The target is a bacterial protein containing a domain of the kind found at the N-terminus of bacteriophage lambda replication protein O.

Target sequence: MDKLRILKEFERLAFGDTLETDEIRLYLLLLAYCREAKGGEITYRTVKDALGEGFSPARFKQACLRLSSNNLIKVVSPPLNRITVGDFSLVYRIFPYAKKQR

The binder was an antibody Fv, numbered here sequentially along each chain.

Starting sequences: VH: EVQLQESGPGLVQPSQSLSITCTVSGFSLTSFAVHWVRQSPGKGLEWLGVILRGGGTNYNAAFISRLSISKDNSKSQVFFKMNSLQTNDTAIYFCVRFRSKYTDDAYWGQGTLVTVSA VL: DVLMTQTPLSLPVSLGDQASISCRSSQTLQSQSGNNYLEWYLQKPGQSPKLLIYKASNRASGVPDRFSGSGSGTDFTLKISRVEAADLGVYYCFQSFFRPATFGGGTKLEIK

This is the structural model for those sequences.
Amino acid sequence: MDKLRILKEFERLAFGDTLETDEIRLYLLLLAYCREAKGGEITYRTVKDALGEGFSPARFKQACLRLSSNNLIKVVSPPLNRITVGDFSLVYRIFPYAKKQR
Amino acid sequence: EVQLQESGPGLVQPSQSLSITCTVSGFSLTSFAVHWVRQSPGKGLEWLGVILRGGGTNYNAAFISRLSISKDNSKSQVFFKMNSLQTNDTAIYFCVRFRSKYTDDAYWGQGTLVTVSA
Amino acid sequence: DVLMTQTPLSLPVSLGDQASISCRSSQTLQSQSGNNYLEWYLQKPGQSPKLLIYKASNRASGVPDRFSGSGSGTDFTLKISRVEAADLGVYYCFQSFFRPATFGGGTKLEIK
Repeated sequence: MDKLRILKEFERLAFGDTLETDEIRLYLLLLAYCREAKGGEITYRTVKDALGEGFSPARFKQACLRLSSNNLIKVVSPPLNRITVGDFSLVYRIFPYAKKQR
Repeated sequence: EVQLQESGPGLVQPSQSLSITCTVSGFSLTSFAVHWVRQSPGKGLEWLGVILRGGGTNYNAAFISRLSISKDNSKSQVFFKMNSLQTNDTAIYFCVRFRSKYTDDAYWGQGTLVTVSA
Repeated sequence: DVLMTQTPLSLPVSLGDQASISCRSSQTLQSQSGNNYLEWYLQKPGQSPKLLIYKASNRASGVPDRFSGSGSGTDFTLKISRVEAADLGVYYCFQSFFRPATFGGGTKLEIK
């Protein structure tokens, strides 16, 4: 996966126009932790360590919902209504630029 | 003065494709997203999709398999294409510039009625 | 998809009355920054919808101050303090915080 190309297309195609700061910061972190198959796994602990202690589970859940509804990520696990503090990993995919997604 | 205007065929037969052109003026397609919305007696107002200022698209999942939105920035035109129309696709189709973080105004085209007759 | 539920479906009034329209969303529309991304539109017969209220409580340009929006999270209200003939039509609430963007079913404001 070419993370730099994905980031450049995100900016070029203006996908961030509807996003607030929390969603952009999370998207960039998820992109950094992605693996070659456009998928990734990140612990909530790592998210807090990178984005700050104020990035509560509620803020994380809403940012994931917003990113997912904009077809920028797919949440593989856990179901977002089951997010709990301190002992989960987000398994996710980053959608490639300019591709129709469901 | 910001304006959007739809131009479409009016009548479409079942299983055919619909093409509508939205011509905009008073703003650049490189600065604002353009959305598509339809209005029908059975389902009211439905958001269909968007083309962003940079050319990125996002579609309502219910339509994604048969809908394509594109644009020509230099002609100030946005193109809407939907395949495999059925009678329940009869609606008024609008192109819309919704409010965004760059503006608190919203502008709708006048709409174009598309009738899908069996 | 975020469900937007409007009540009532029809609101008969006399000119000069107050009117109140409710919209409820199946997901919170309040962002982490505190903004409530809820809009109200009026569609008069034969016309396209026109924006009245954005971010739950801000009047769009040219909208008279007899229109006011309130609410937060999942519950929102549009009030018209003194209904005029020009206010008749169908009112829609709308959200684009989550995609697909979704509209309420509409509330028809009409004369008794």

The site comprised helices and loops around target residues 12–22 and 59–71, together with Lys100 and Gln101. The heavy chain faced target Phe15, Asp17 and Lys100, while the light chain faced Glu20 and the helical stretch from Arg59 to Ser69. Every structure and effect on binding described here was computed, not measured.

## Variant 1

With heavy-chain Gly54→Glu and Gly56→Arg and light-chain Ser33→Ile, predicted binding was far weaker. The two CDR-H2 glycines had grazed target residues 12–15. Their replacements lay against target Tyr97 in a shifted pose, while Ile33 packed on target Glu20. Heavy-chain Leu52 left target Phe15, and heavy-chain Arg53 lost its salt bridge to target Asp17, suggesting that added bulk had displaced the loop.

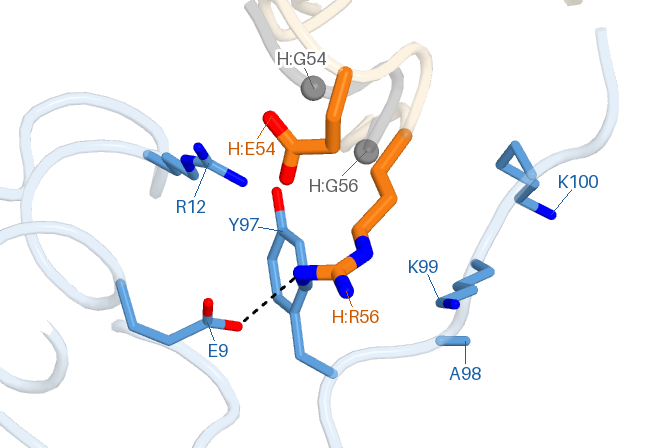
Heavy-chain Gly54→Glu and Gly56→Arg near target Arg12 and Tyr97, with the old binder laid onto the new pose (old side chains gray, new orange, target blue). Here and below, any dashes link polar atoms that lie close in one sampled model; the description keeps to bonds found in a majority of the models.

## Variant 2

Heavy-chain Thr103→Ser was evaluated with light-chain Ser31→Asn and Tyr37→Lys, and the variant was predicted to bind more strongly than the starting sequence. In CDR-L1, Lys37 replaced a hydrogen bond to target Glu20 with a salt bridge, and Asn31 kept its position's hydrogen bond to Glu20 while adding packing. Position 103 made no stable contact either way. Charge complementarity was a plausible explanation, though no mutation was isolated. This became the parent sequence.

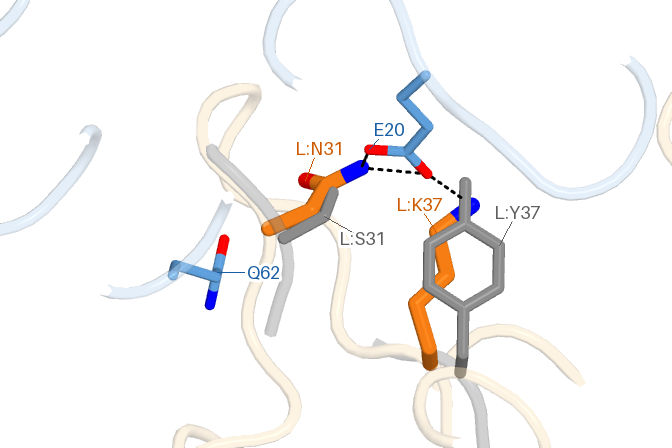
Light-chain Ser31→Asn and Tyr37→Lys beside target Glu20.

## Variant 3

Between the light-chain Gln27→Ile, Asn31→His, Phe97→Gln variant and the parent sequence, the variant was the far weaker predicted binder. His31 packed on target Glu20 without asparagine's hydrogen bond. Gln97, in CDR-L3, still reached target Arg66 but no longer covered Gln62, which also lost its hydrogen bonds to light-chain Gln30 and Gln32. Position 27 remained marginal. The loosening around Glu20 and Gln62 probably mattered.

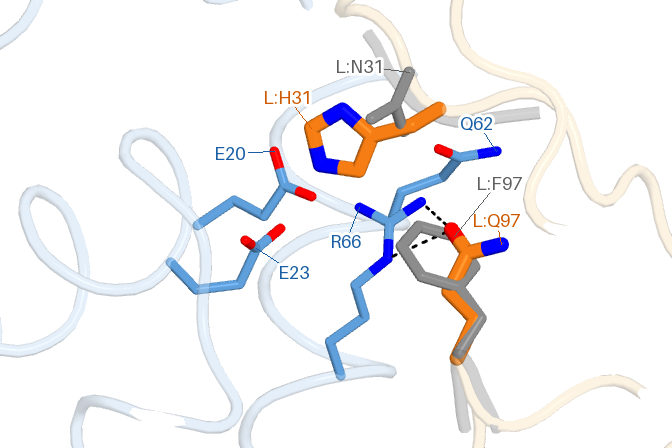
Light-chain Asn31→His and Phe97→Gln with target Glu20, Gln62 and Arg66.

## Variant 4

The variant carrying heavy-chain Arg53→Asn and light-chain Phe97→His and Phe98→Gly looked, by prediction, like a far worse binder. No reliable pose emerged, so its contacts were unknown. The mutations removed both the charge paired with target Asp17 and the two phenyl rings resting on target Arg66; either loss could have contributed.

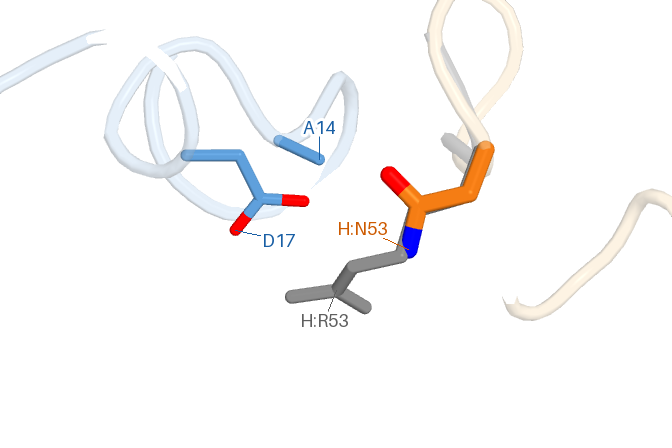
Heavy-chain Arg53→Asn, laid onto the earlier pose, near target Ala14 and Asp17.

## Variant 5

The binder with light-chain Thr28→Leu was comparable to the parent sequence in predicted strength. Both side chains only brushed target Gln62, so the added hydrophobic surface apparently had little to bury itself against. The mutation was not retained.

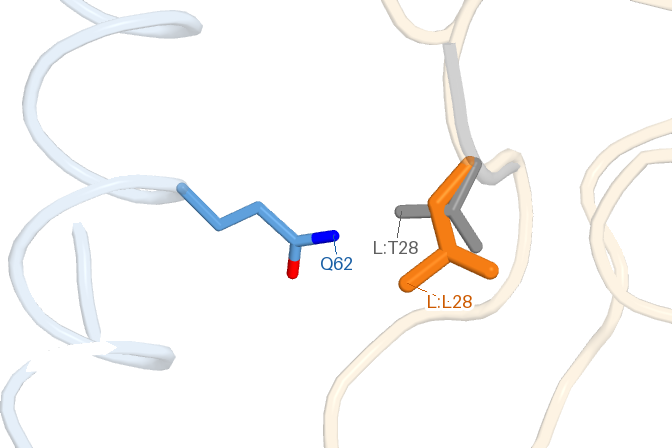
Light-chain Thr28→Leu near target Gln62.

## Variant 6

With heavy-chain Phe98→Leu and light-chain Gln32→His, predicted binding improved. His32 packed on target Arg59 as the glutamine had, but gave up a hydrogen bond to target Gln62. Position 98, in CDR-H3, had no persistent target contact before or after. The contacts did not explain the gain. Both mutations entered the parent sequence.

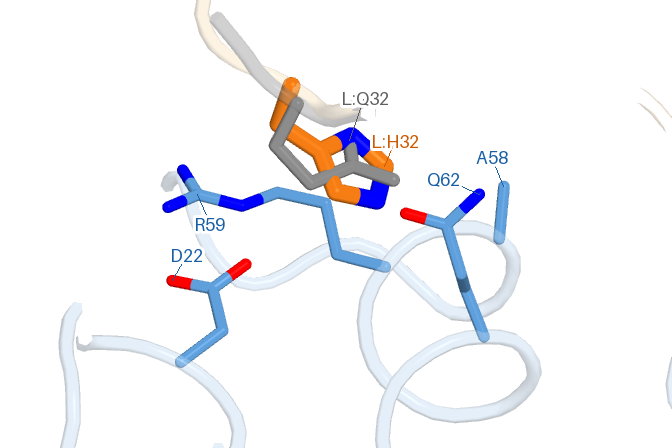
Light-chain Gln32→His with target Arg59 and Gln62.

## Variant 7

Evaluation of heavy-chain Tyr59→Lys with light-chain Phe97→Leu and Arg99→Met predicted weaker binding than for the parent sequence. Tyr59 had packed on target Lys100; its replacement, of like charge to that residue, did not, and neighboring framework contacts to Lys100 also disappeared. Leu97 kept target Arg66 but lost Gln62. Met99 held target Ser69 without arginine's reach to Thr18 and Asn70. The cost may have been spread over all three sites.

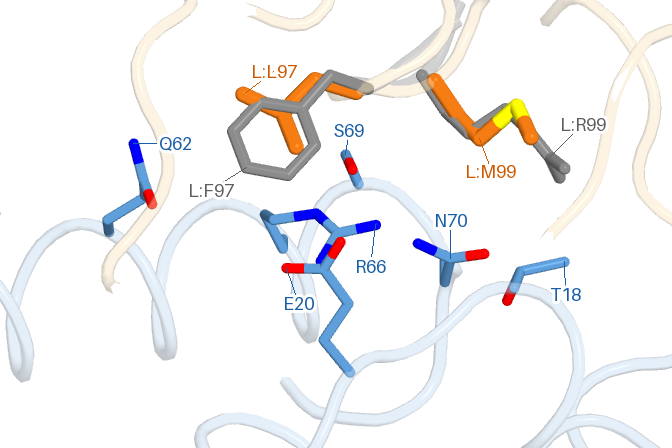
Light-chain Phe97→Leu and Arg99→Met with target Gln62, Arg66, Ser69 and Asn70.

## Variant 8

Set against the parent sequence, the variant with heavy-chain Arg53→Ile and light-chain His32→Phe and Arg99→Lys bound far more weakly in the model. Phe32 spread over target Ala58, Arg59 and Gln62, whereas Lys99 retained only target Ser69. Ile53 lost contact altogether, ending the salt bridge to target Asp17. Heavy-chain Tyr102 also lost its hydrogen bond to Asp17, and heavy-chain Leu52 left target Phe15. Broader packing in CDR-L1 evidently could not compensate.

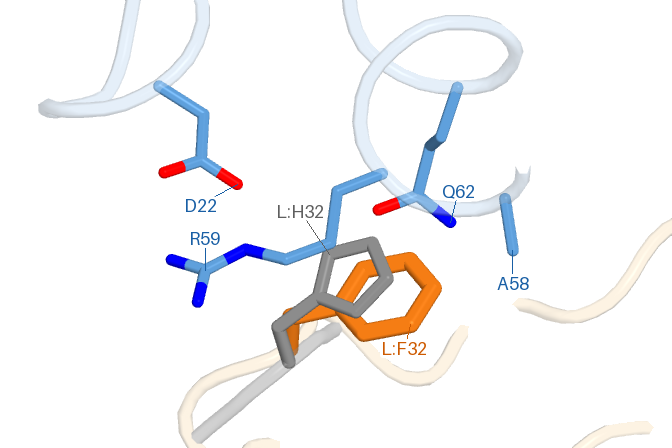
Light-chain His32→Phe with target Ala58, Arg59 and Gln62.

## Variant 9

The variant combining heavy-chain Gly56→Leu and Asn58→Ala with light-chain Arg99→Asn appeared a far poorer binder in the prediction. Leu56 pressed on target Leu13 and Tyr97, and Ala58 could not make asparagine's hydrogen bond to the backbone of target Asn70. Asn99 kept target Ser69 but lost Thr18 and the hydrogen bond to Asn70. The contact with target Phe15 and both the salt bridge and the hydrogen bond to Asp17 vanished, hinting again at a displaced CDR-H2.

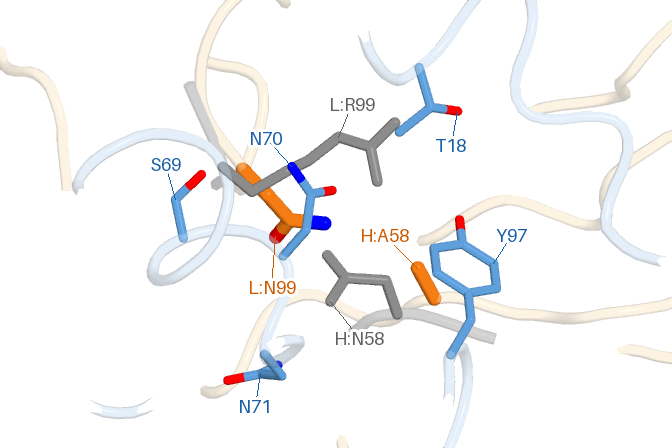
Heavy-chain Asn58→Ala and light-chain Arg99→Asn with target Ser69, Asn70 and Tyr97.

## Variant 10

The binder with heavy-chain Lys101→His and light-chain Lys37→Tyr and Arg99→Lys was a far weaker candidate by computation. In CDR-H3, His101 abandoned target Gly16 and Asp17 for Leu19 and Glu20. Restoring Tyr37 reduced the Glu20 salt bridge to a hydrogen bond and packing. Lys99 hydrogen-bonded to target Thr18, Ser69 and Asn70, so the likelier cause was the removal of two positive charges facing an acidic surface.

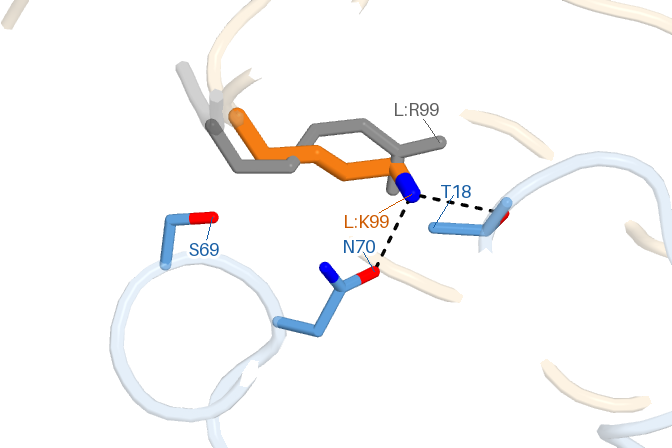
Light-chain Arg99→Lys with target Thr18, Ser69 and Asn70.

## Variant 11

Heavy-chain Gly56→Leu on its own made predicted binding far weaker. The leucine packed on target Arg12, Leu13 and Tyr97, but heavy-chain Leu52 lost target Phe15, and heavy-chain Arg53 lost target Ala14 and the Asp17 salt bridge. The same losses had accompanied arginine at position 56. The loop probably needed glycine's small size or backbone freedom to seat its neighbors.

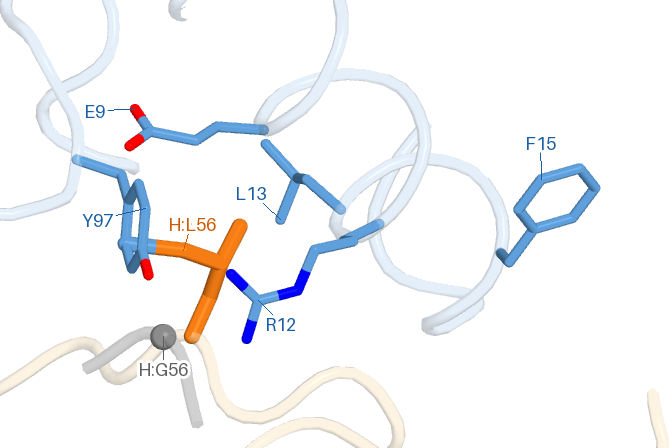
Heavy-chain Gly56→Leu with target Arg12, Leu13, Phe15 and Tyr97.

## Variant 12

When heavy-chain Asn58→Gln was evaluated with light-chain Phe97→Leu and Arg99→Tyr, the predicted affinity fell far below that of the parent sequence. Gln58 kept the hydrogen bond to the backbone of target Asn70 and added packing. Leu97 again lost target Gln62, and Tyr99 lay on target Thr18 and Ser69 without touching Asn70. These modest changes did not account for so large a fall.

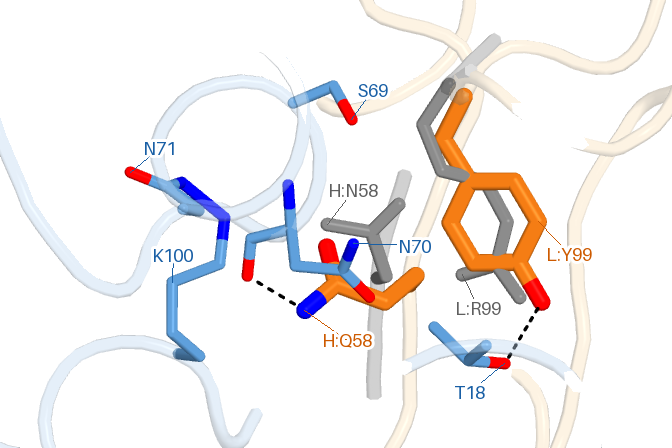
Heavy-chain Asn58→Gln and light-chain Arg99→Tyr with target Thr18, Ser69 and Asn70.

## Variant 13

Compared with the parent sequence, the variant with heavy-chain Lys101→Ser and light-chain Phe97→Glu and Phe98→Tyr was expected to bind far more weakly. It could not be placed on the target with confidence. It had lost a lysine beside target Asp17 and altered both residues covering target Arg66. Glutamate might in principle have paired with that arginine, but nothing here supported trading the ring for a charge.

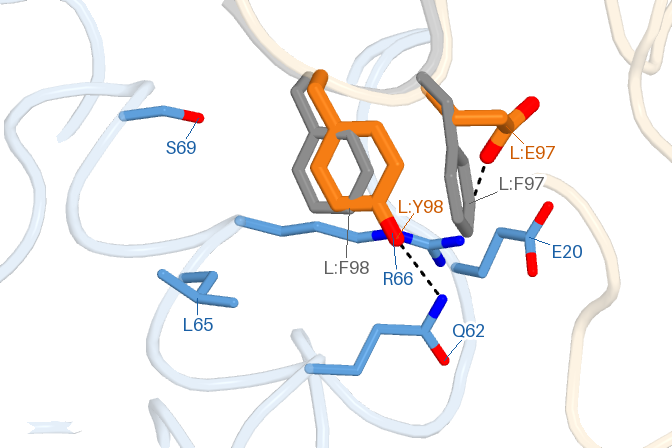
Light-chain Phe97→Glu and Phe98→Tyr with target Gln62, Leu65 and Arg66.

## Variant 14

The variant with heavy-chain Leu52→Phe and Asn58→Thr and light-chain Lys37→Ile looked far inferior as a modelled binder. Phe52 met target Leu13 instead of Phe15, the shorter Thr58 lost the hydrogen bond to target Asn70, and Ile37 scarcely reached target Glu20. Each mutation removed an existing interaction, and their contributions could not be separated.

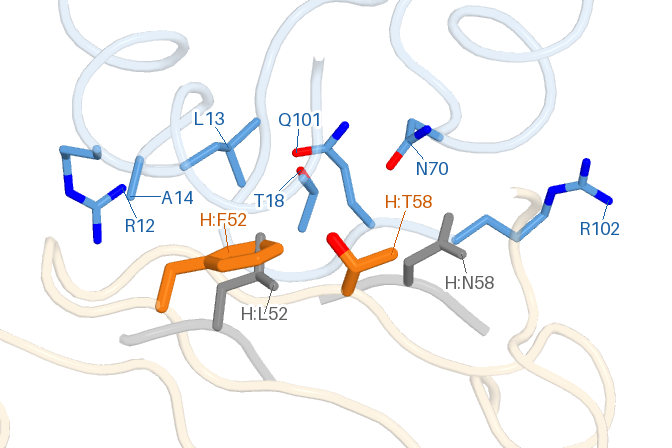
Heavy-chain Leu52→Phe and Asn58→Thr with target Leu13 and Asn70.

## Variant 15

The binder with light-chain Arg99→Tyr alone was a stronger candidate in the prediction. Tyrosine packed on target Thr18, Ser69 and Asn70 and kept the backbone hydrogen bond to Ser69, losing only arginine's hydrogen bond to Asn70. A rigid ring may have suited this uncharged patch better than a flexible cation. The result implicated heavy-chain Gln58, light-chain Leu97 or both in the decline of variant 12. Tyr99 was retained.

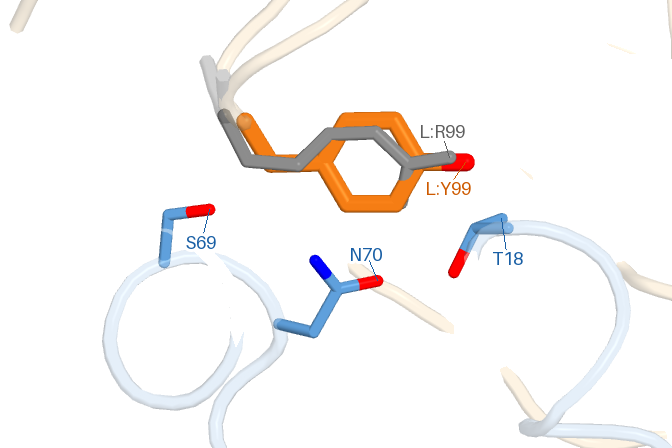
Light-chain Arg99→Tyr with target Thr18, Ser69 and Asn70.

## The resulting binder

Variant 15 was the best design overall, with a confidently modelled interface and far stronger predicted binding than the starting Fv. It carried heavy-chain Phe98→Leu and Thr103→Ser, and light-chain Ser31→Asn, Gln32→His, Tyr37→Lys and Arg99→Tyr.

Final sequences: VH: EVQLQESGPGLVQPSQSLSITCTVSGFSLTSFAVHWVRQSPGKGLEWLGVILRGGGTNYNAAFISRLSISKDNSKSQVFFKMNSLQTNDTAIYFCVRLRSKYSDDAYWGQGTLVTVSA VL: DVLMTQTPLSLPVSLGDQASISCRSSQTLQNHSGNNKLEWYLQKPGQSPKLLIYKASNRASGVPDRFSGSGSGTDFTLKISRVEAADLGVYYCFQSFFYPATFGGGTKLEIK

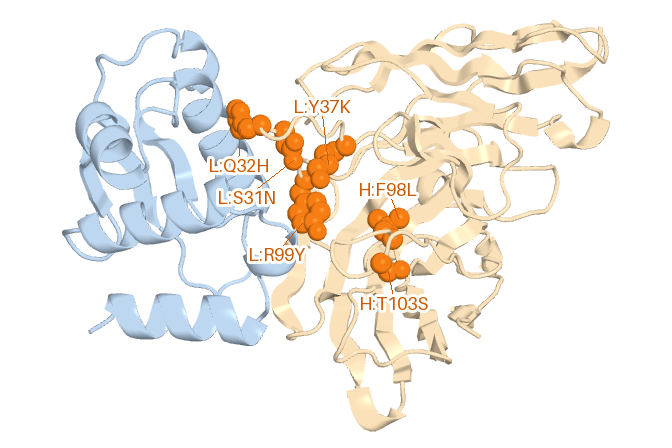
The final complex, with the target pale blue, the binder pale orange and side chains differing from the start as orange spheres.

## What the target asks of a binder

The predictions favored positive charges and hydrogen-bond donors around the target's acidic residues: heavy-chain Arg53, Lys101 and Tyr102 at Asp17, and light-chain Lys37 and Asn31 at Glu20. Along target residues 59–70 they favored rings, with light-chain His32 on Arg59, Phe97 and Phe98 over Gln62, Leu65 and Arg66, and Tyr99 across Ser69, Asn70 and nearby Thr18. The best design also kept heavy-chain Leu52 on target Phe15, heavy-chain Asn58 hydrogen-bonded to target Asn71, and heavy-chain Tyr59 and adjacent framework residues against target Lys100.

The predictions disfavored bulk at heavy-chain Gly56, removal of the charges facing target Asp17 and Glu20, and replacement of light-chain Phe97, although only the first was tested in isolation. New hydrophobic contacts were not favored where they came at the expense of the hold on target Phe15 and Asp17.